A lysine on a strand of the target, within reach of three acidic side chains from the antibody, was the most distinctive residue of this site. The target was a bacterial transcription regulator, a PadR N-terminal domain-containing protein, and the binder was an antibody Fv. Every structure and binding effect described here was computed, not measured.

Target sequence: MMNAIDDVLEDAMNIQYKKGVLELCVLALLHQRDRYGYEVSELLSKTIELADGTVYPILRKLKTDGLVTTYLCEESGGPPRKYYSLTDLGRKTYAEDRADYLNFAKNIESILEETSK

Starting Fv: VH: EVQLVQSGAEVKKPGASVKVSCKASGYTFTGFSIHWVRQAPGQGLEWIGGINTENGETKYRQKFQGRVTMTADTSTSTVYMELSSLRSEDTAVYYCARDPSGYDRPGSLKIFDVWGQGTLVTVSS VL: DVQVTQSPSSLSASVGDRVTITCRSSQSYINFRGDDDLSWYLHKPGKAPQLLIYEADDRASGVPDRFSGSGSGTDFTLTISSLQPEDFATYYCMQSDDDSRTFGQGTKVEIK

In silico complex, binder last:
């Protein structure tokens, strides 16, 4: 049985890793086009199991960090929704974080492949 | 275009009632609630209450409970506010305003995004 | 009952000045998104009120960049970074919850 210290450290790393990846995924969806928060949540939920409301803290952080702005948009006679749009800094951050993640994932895949031989 | 158009000015005596209309156009009427806000001379804005236009549910500020009635007619896209037992302090401009919050998906906003032009109600002996 | 208090009640300023108006509510209300449901309105005599800011710090469509909102919890601020002649008006904050809407008493901004 692994000791409690190792379990706590693994949990902290797993939580931090998951948050970073989800943030990148939110940036990627906004890179495609402007979206409202519930739309982002629905799209991510098609691929990743998410607790309800998981996306909103991420969107709030992105706004606080200057990576997104917001605006109101009505669709044909319906209620206005709060849309999120990447800033220039947001687009730059997305490009860098995407490249870093893909390189990291490639490196990890190499290690996993090498040790399975 | 989204519009709220209110009925014309009213002059009333104390103890009477007034009924102000607010006709909506340019959007899906039942997709929003309608609220009423007034401003007495020299005073700030005061919320009176609101009505869910889909199901007729109302919420009134406690101060007006028992004197105000709001109704909605979906066939004409019109909301009415009736204020009874009028007093001189009820002299004010009355506004209707559109609020998207009555129709919940998890993106609803609690704001007054479109306002009517206002209706002056004067209560004098 | 929610109480909402603005400060100052009035002020005089010159074109180009930075103007700051504060709003304090007696209780906090956080919506589904985790945002404060506090909005700001501009009201000129003879005209209907106009939405400026929603959810404490988000500008409504068509509102100039010189208007900004900030704050959280019970303390909020509207800032006009460079006052223009068309900005003399009375400004109101409003706190929303599921059942009610509560306006502050207003702040009249006069151009010197």
């Amino acid at each position: 049985m692994m000791n409690a210290i190792d379990d706590v450290l693994e949990d902290a790393m797993n939580i931090q890793y998951k948050k970073g990846v989800l943030e990148l995924c939110v940036l990627a969806l906004l890179h495609q086009r402007d979206r409202y928060g519930y739309e982002v949540s629905e799209l991510l939920s098609k691929t990743i199991e998410l607790a309800d409301g998981t996306v909103y803290p991420i969107l709030r952080k992105l706004k606080t960090d200057g990576l997104v702005t917001t605006y109101l948009c009505e669709e044909s006679g319906g209620p206005p929704r709060k849309y999120y749009s990447l800033t220039d800094l947001g687009r730059k951050t997305y490009a860098e974080d995407r490249a870093d993640y893909l390189n990291f994932a490639k490196n990890i895949e190499s290690i996993l492949e090498e040790t399975s031989k | 275009e989204v519009q709220l158009v209110q009925s014309g000015a009213e002059v009333k005596k104390p103890g009477a009632s007034v009924k102000v209309s607010c006709k909506a156009s340019g959007y899906t009427f039942t997709g929003f609630s309608i609220h009423w806000v007034r401003q007495a001379p020299g005073q700030g804005l005061e919320w009176i209450g609101g009505i869910n236009t889909e199901n007729g549910e109302t919420k009134y500020r406690q101060k007006f409970q028992g004197r105000v009635t709001m109704t909605a007619d979906t066939s004409t896209s019109t909301v009415y506010m009736e204020l009874s037992s009028l007093r001189s302090e009820d002299t004010a401009v009355y506004y209707c305003a559109r609020d998207p919050s009555g129709y919940d998906r998890p993106g609803s906003l609690k704001i007054f995004d479109v306002w009517g032009q206002g209706t002056l109600v004067t209560v004098s002996s | 009952d929610v109480q909402v208090t603005q400060s100052p009640s009035s002020l005089s300023a010159s074109v180009g000045d930075r103007v700051t108006i504060t709003c304090r509510s007696s209780q906090s209300y956080i919506n589904f998104r985790g945002d404060d449901d506090l909005s700001w309105y501009l009201h000129k005599p003879g005209k209907a009120p106009q939405l400026l800011i929603y959810e404490a710090d988000d500008r409504a469509s068509g509102v100039p960049d010189r208007f900004s909102g900030s704050g959280s919890g019970t303390d909020f601020t509207l800032t006009i970074s460079s006052l223009q002649p068309e900005d003399f008006a009375t400004y109101y904050c409003m706190q929303s919850d599921d059942d009610s809407r509560t306006f502050g008493q207003g702040t009249k901004v006069e151009i010197k």

Antibody residues carry H: or L: for the heavy or light chain, and target residues have no prefix. Numbering is sequential along each chain and follows no antibody scheme.

In the starting model that lysine, K82, formed salt bridges with L:D35, L:E55 and L:D58. The light chain also paired acidic residues with R60 and K63 on a target helix. The heavy chain lay along the loop from E74 to P80, and both chains met L72.

## Variant 1: L:A60→I

The substitution L:A60→I enlarged a CDR-L2 alanine that had no lasting contact with the target. The calculation favored it over the starting design, so it became the reference, the best design so far and the basis for the next variant. The isoleucine only grazed L72, while H:P106 lost its packing against Y38. A little extra nonpolar cover for L72 may have helped, although so light a contact is a thin explanation.

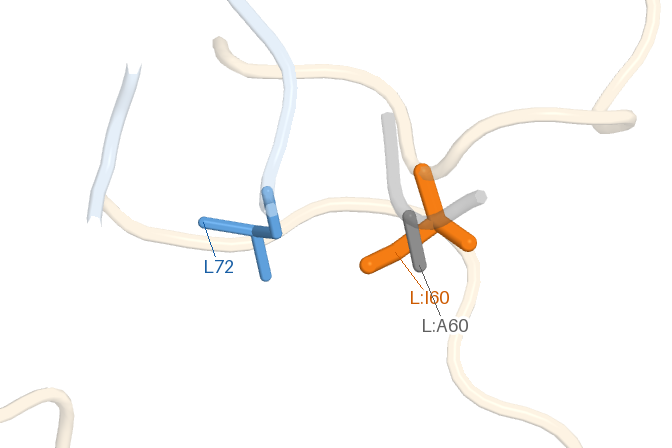
L:A60→I beside L72, with the old side chain in gray, the new one in orange and the target in blue. Each close-up shows one of several predicted models, with close polar atoms joined by dashes; the discussion ignores those that don't recur across predictions.

## Variant 2: L:R33→W

L:R33→W replaced a CDR-L1 arginine that lay against Y56, hydrogen-bonded to R60 through its backbone and sat near the like charge of K82. This variant was strongly disfavored and was dropped. The antibody could no longer be placed reliably on the target, so no new contacts could be read. Possibly the broad, rigid indole did not fit where a flexible arginine had.

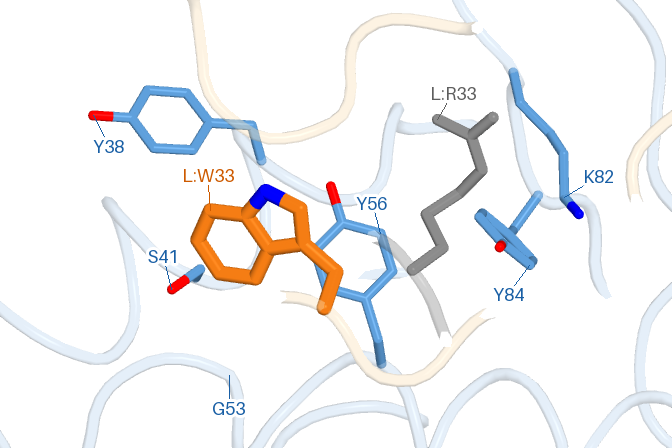
L:R33→W among target residues Y38, S41, G53, Y56, K82 and Y84.

## Variant 3: L:E55→D

In CDR-L2, L:E55→D shortened one of the salt-bridge partners of K82 by a methylene group. The calculation had no real preference, and the reference kept its glutamate. Aspartate still bridged to K82, suggesting that either length could deliver the charge. Added packing of H:P100 on P79 and H:P106 on Y38 brought no net benefit.

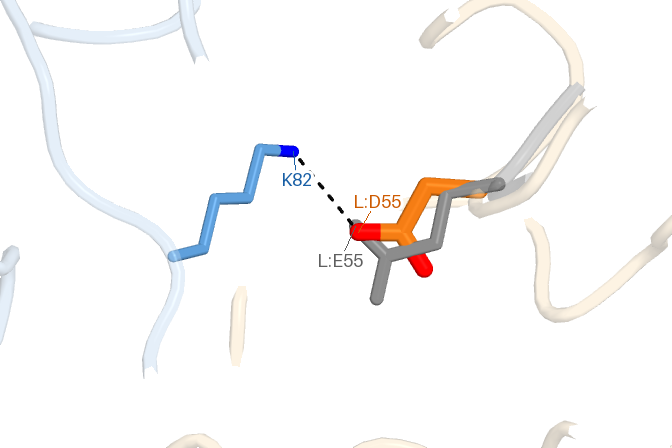
L:E55→D next to the target's K82.

## Variant 4: three positions on both chains

H:Y27→H + L:R33→L + L:D57→S altered three loops together. In the reference, H:Y27 of CDR-H1 had no persistent contact, L:R33 met Y56 and R60, and L:D57 of CDR-L2 formed a salt bridge with K63. The calculation disfavored the set by a wide margin, and none of it was kept. No dependable bound arrangement emerged. Losing the arginine or the charge facing K63 could have been responsible, but the three effects could not be separated.

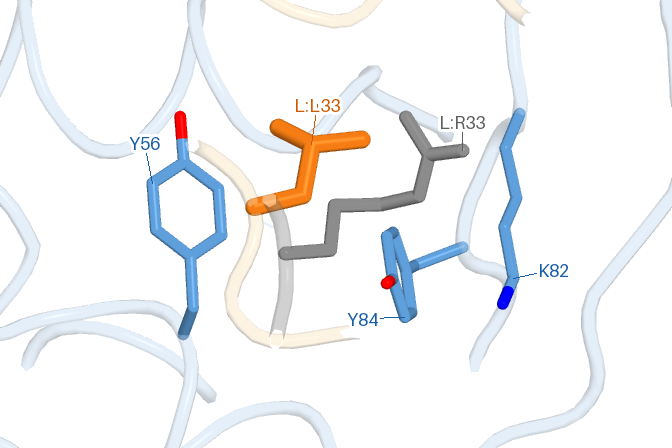
L:R33→L with Y56, K82 and Y84 of the target.

## Variant 5: H:G107→E

H:G107→E added a side chain at a CDR-H3 position that had not consistently touched the target. It was favored by the calculation and joined L:I60 in the reference. The glutamate packed against Y38 and Y56 and made hydrogen bonds to Y56 and the backbone of Y38. Both parts of the side chain probably contributed, since methylene groups can rest on aromatic rings while a carboxylate accepts hydrogen bonds.

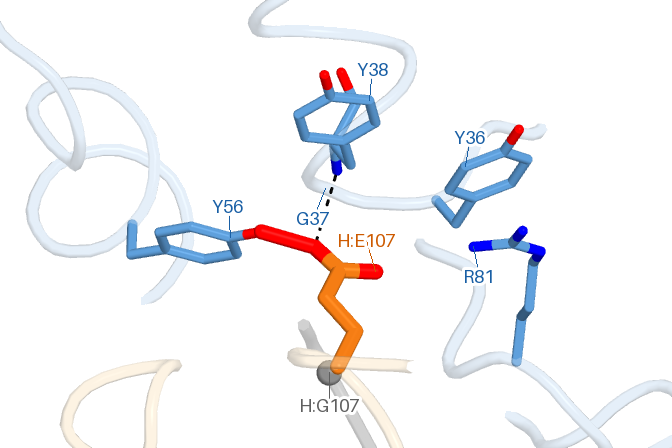
H:G107→E amid Y36, G37, Y38, Y56 and R81 of the target.

## Variant 6: H:D104→H

Also in CDR-H3, H:D104→H exchanged an aspartate that had no regular partner on the target. The result was computed to be about level with the reference, which stayed unchanged. Histidine found no steady partner either, which probably explained the indifference.

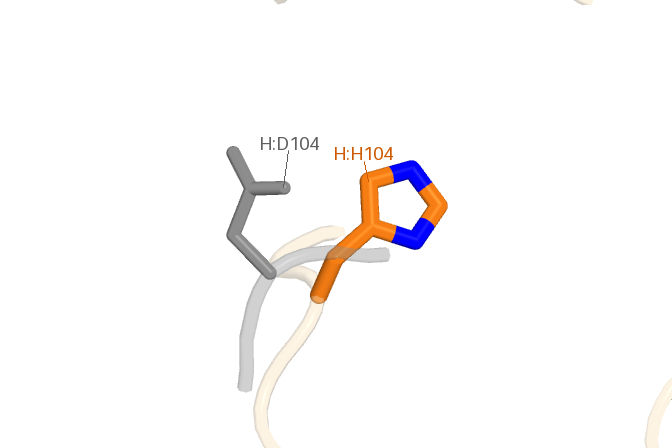
H:D104→H, with no target residue near enough to be shown.

## Variant 7: H:T28→N

H:T28→N changed a CDR-H1 residue whose backbone was hydrogen-bonded to the backbone of G77. Neither favored nor disfavored, it was not carried forward. Asparagine preserved the same bond, as might be expected of an interaction that uses no side-chain atoms.

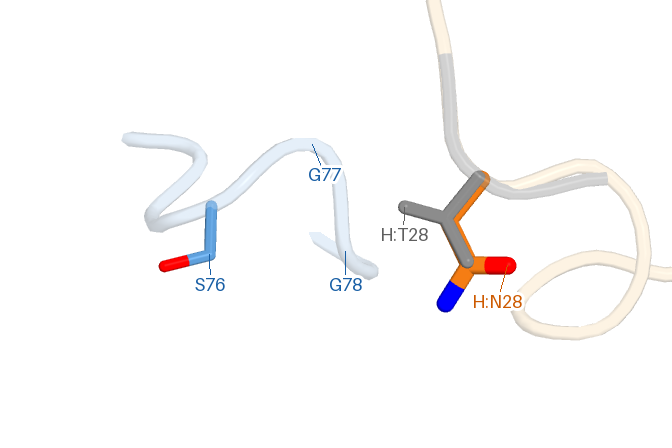
H:T28→N alongside the target's S76, G77 and G78.

## Variant 8: H:R98→N

At the base of CDR-H3, H:R98→N removed the arginine that formed a salt bridge with E74. The calculation disfavored the change, so arginine stayed. The short, neutral asparagine made no stable contact, the bond between H:T28 and G77 disappeared, and H:E107 stopped packing on Y56. Gains elsewhere, including a salt bridge from H:D104 to R81, did not compensate. The pairing with E74 probably helped hold the target loop against the heavy chain.

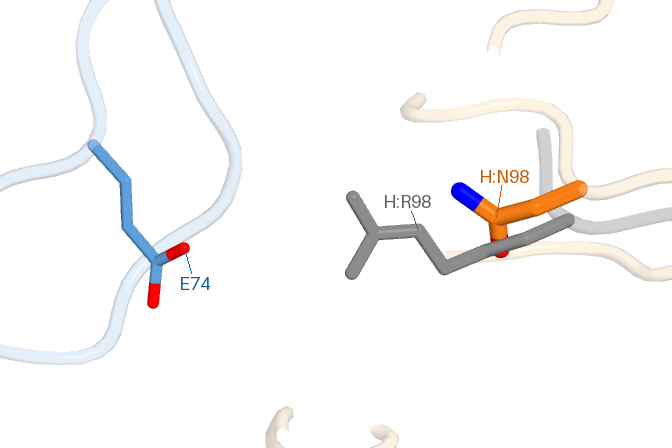
H:R98→N and the target's E74.

## Variant 9: L:E55→Q

L:E55→Q swapped the carboxylate that bridged to K82 for an amide of similar size. This was disfavored, and the reference stood. Glutamine still reached K82, but with a hydrogen bond in place of the salt bridge, and both H:E107 and L:F32 lost their packing on Y56. Since aspartate had been tolerated here, charge appeared to matter more than length.

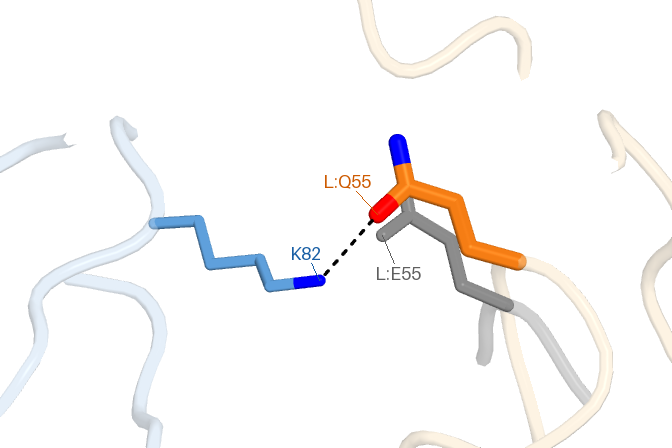
L:E55→Q beside K82 of the target.

## Variant 10: three heavy-chain positions

Next came H:T28→I + H:G31→S + H:D99→G. In CDR-H1, the threonine held the backbone bond to G77 and the glycine brushed P79, while the CDR-H3 aspartate had no sustained target contact. The combination was disfavored by the calculation and set aside.

H:I28 packed against G77 without the backbone bond, H:S31 rested on P79, and H:G99 stayed out of contact. The salt bridge from L:D35 to R60 was lost, as was the packing of H:E107 on Y56. A glycine may have loosened CDR-H3, but no single substitution could be blamed.

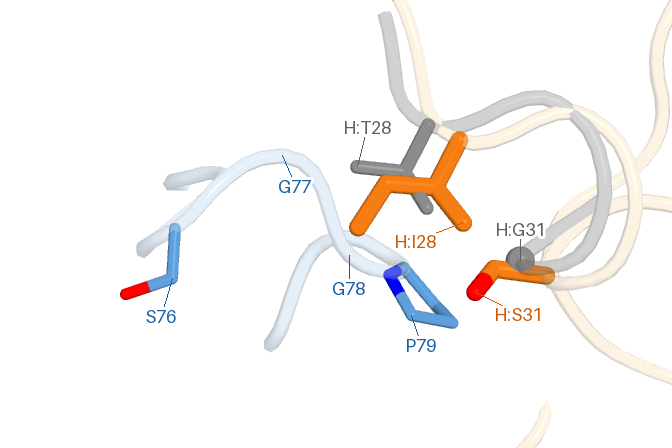
H:T28→I + H:G31→S along target residues S76 to P79.

## Variant 11: CDR-H1, CDR-H3 and CDR-L1

H:T28→I + H:D104→H + L:F32→L combined two earlier substitutions with a new one in CDR-L1. Beforehand, H:T28 bonded to G77, H:D104 had no steady partner, and L:F32 leaned on Y56. The calculation favored this trio, and all three entered the reference.

This time H:I28 kept the backbone bond while packing against G77. H:H104 packed on R81 and hydrogen-bonded to it, whereas L:L32 had no lasting contact. CDR-H3 also gained packing on P79, Y38 and Y36. Broader heavy-chain contact plausibly outweighed the lost aromatic one. Yet the histidine had been neutral alone and the isoleucine had been part of a disfavored set, so the credit belonged to the combination.

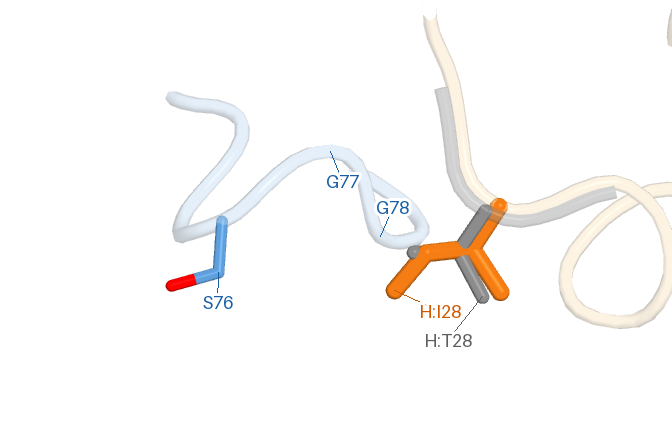
H:T28→I near S76, G77 and G78 of the target.

## Variant 12: H:I111→L

H:I111→L moved the branch point of a CDR-H3 side chain that just skimmed L72. The calculation barely distinguished the two designs, and isoleucine was retained. Leucine touched L72 just as lightly, so its exact shape probably mattered little. Elsewhere, L:D57 gained a backbone hydrogen bond to K63 and H:E107 lost packing on R81.

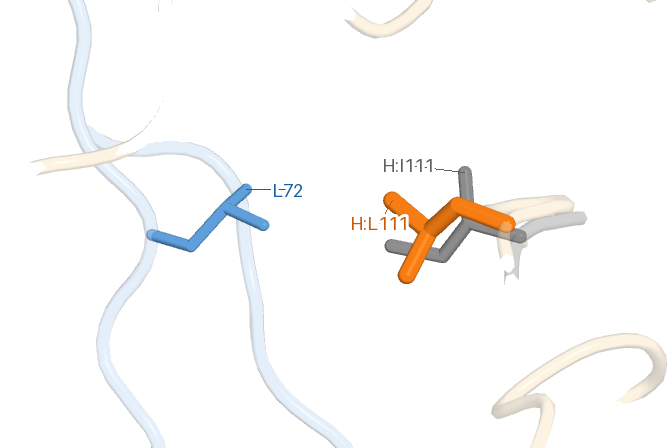
H:I111→L next to the target's L72.

## Variant 13: H:P106→Y

With H:P106→Y, an aromatic ring replaced a CDR-H3 proline that rested on Y38. The variant came out roughly even with the reference and was not adopted. Tyrosine reached Y38, D52, G53 and Y56, and H:E107 gained a salt bridge with R81. However, H:H104 left R81 for Y38, and H:E107 lost Y36. The larger residue seemed to trade one set of interactions for another of similar worth.

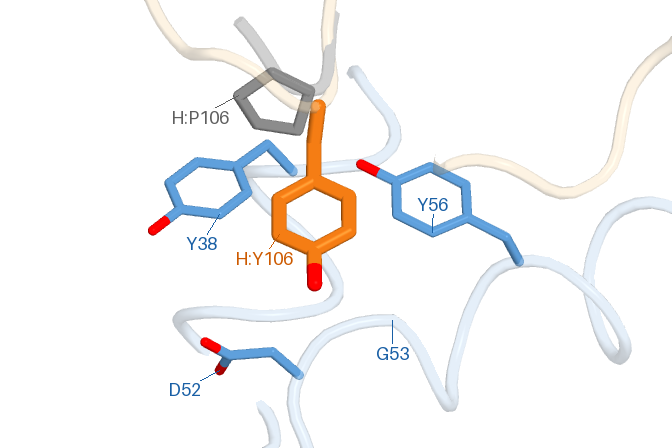
H:P106→Y with target residues Y38, D52, G53 and Y56.

## Variant 14: a reversion and two acidic residues

H:I28→T + H:E107→D + L:R33→E restored threonine beside G77, shortened the glutamate that touched Y36, Y38, Y56 and R81, and reversed the charge of the arginine lying on Y56 near K82. The calculation heavily disfavored this variant, leaving the reference in place.

H:D107 formed a salt bridge with R81 but gave up the tyrosine contacts, and H:H104 lost its hydrogen bond to R81. H:L109 also came off P80. H:T28 bonded to the backbones of S76 and G77, while L:E33 still met Y56 and R60. The shorter reach at H:107 was a plausible cause. But every variant that replaced L:R33 had fared very poorly, so the charge reversal remained suspect, even though its contacts showed no obvious fault.

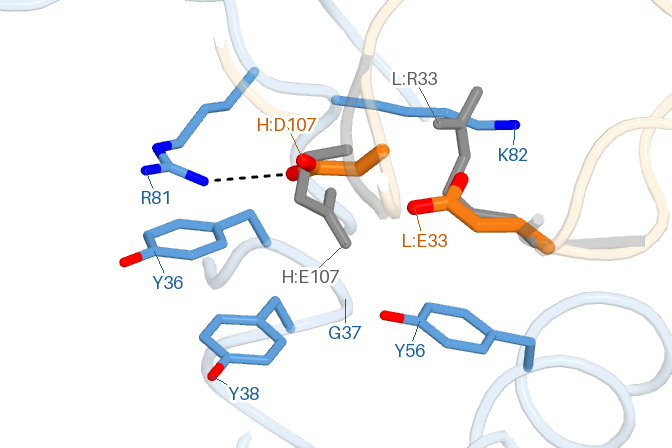
H:E107→D + L:R33→E around the target's Y36, G37, Y38, Y56, R81 and K82.

## Variant 15: CDR-H1 and CDR-L1

H:I28→L + H:F32→N + L:D35→W replaced the isoleucine at G77, the phenylalanine covering G78, P79 and P80, and the aspartate bridging R60 and K82. Disfavored by the calculation, the set was discarded.

Leucine packed on G77 without the backbone bond, asparagine made only glancing contact with the prolines, and tryptophan lay against R60 with neither salt bridge. H:H104 also lost R81. Giving up both a ring suited to prolines and a charge suited to two basic residues probably cost more than new packing elsewhere returned, although the individual shares were unknown.

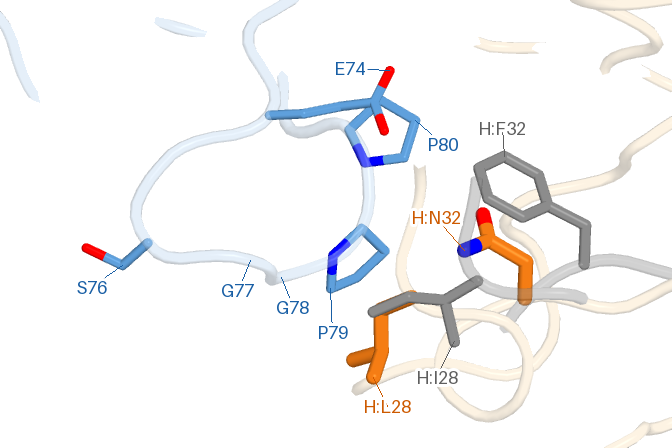
H:F32→N + H:I28→L beside target residues E74 and S76 to P80.

## The final design and what the target wanted

The best design was variant 11, carrying L:A60→I + H:G107→E + H:T28→I + H:D104→H + L:F32→L. The calculation strongly favored it over the start, and its interface was predicted with confidence.

Final Fv: VH: EVQLVQSGAEVKKPGASVKVSCKASGYIFTGFSIHWVRQAPGQGLEWIGGINTENGETKYRQKFQGRVTMTADTSTSTVYMELSSLRSEDTAVYYCARDPSGYHRPESLKIFDVWGQGTLVTVSS VL: DVQVTQSPSSLSASVGDRVTITCRSSQSYINLRGDDDLSWYLHKPGKAPQLLIYEADDRISGVPDRFSGSGSGTDFTLTISSLQPEDFATYYCMQSDDDSRTFGQGTKVEIK

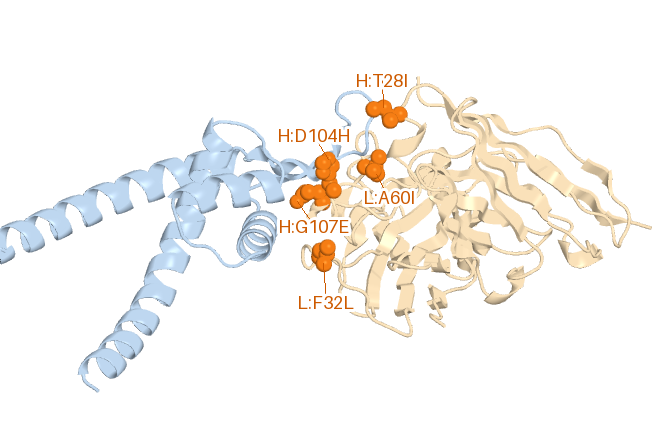
The whole final complex, with the target in pale blue, the binder in pale orange and the side chains that differ from the start as orange spheres.

The predictions favored an acidic light-chain surface facing R60, K63 and K82, supplied by L:D35, L:E55, L:D57 and L:D58. Either acid served at L:55. Opposite E74 they favored the positive charge of H:R98, and among Y36, Y38 and Y56 a glutamate at H:107, long enough both to pack and to hydrogen-bond.

Along the glycine- and proline-rich loop, the favored designs kept a backbone bond from H:28 to G77, an aromatic ring at H:32 and nonpolar packing from H:P100 and H:L109. Isoleucine was preferred to alanine at L:60, near L72. H:I28 and the contact of H:H104 with R81 were supported only as part of a combination.

The predictions argued against neutralizing the partners of E74 or K82 and against replacing L:R33, despite its apparently awkward place near a like charge. Less directly, they warned against shortening H:E107 or removing the ring at H:32. Extra contacts alone, such as those of tyrosine at H:106, were not enough to improve predicted binding.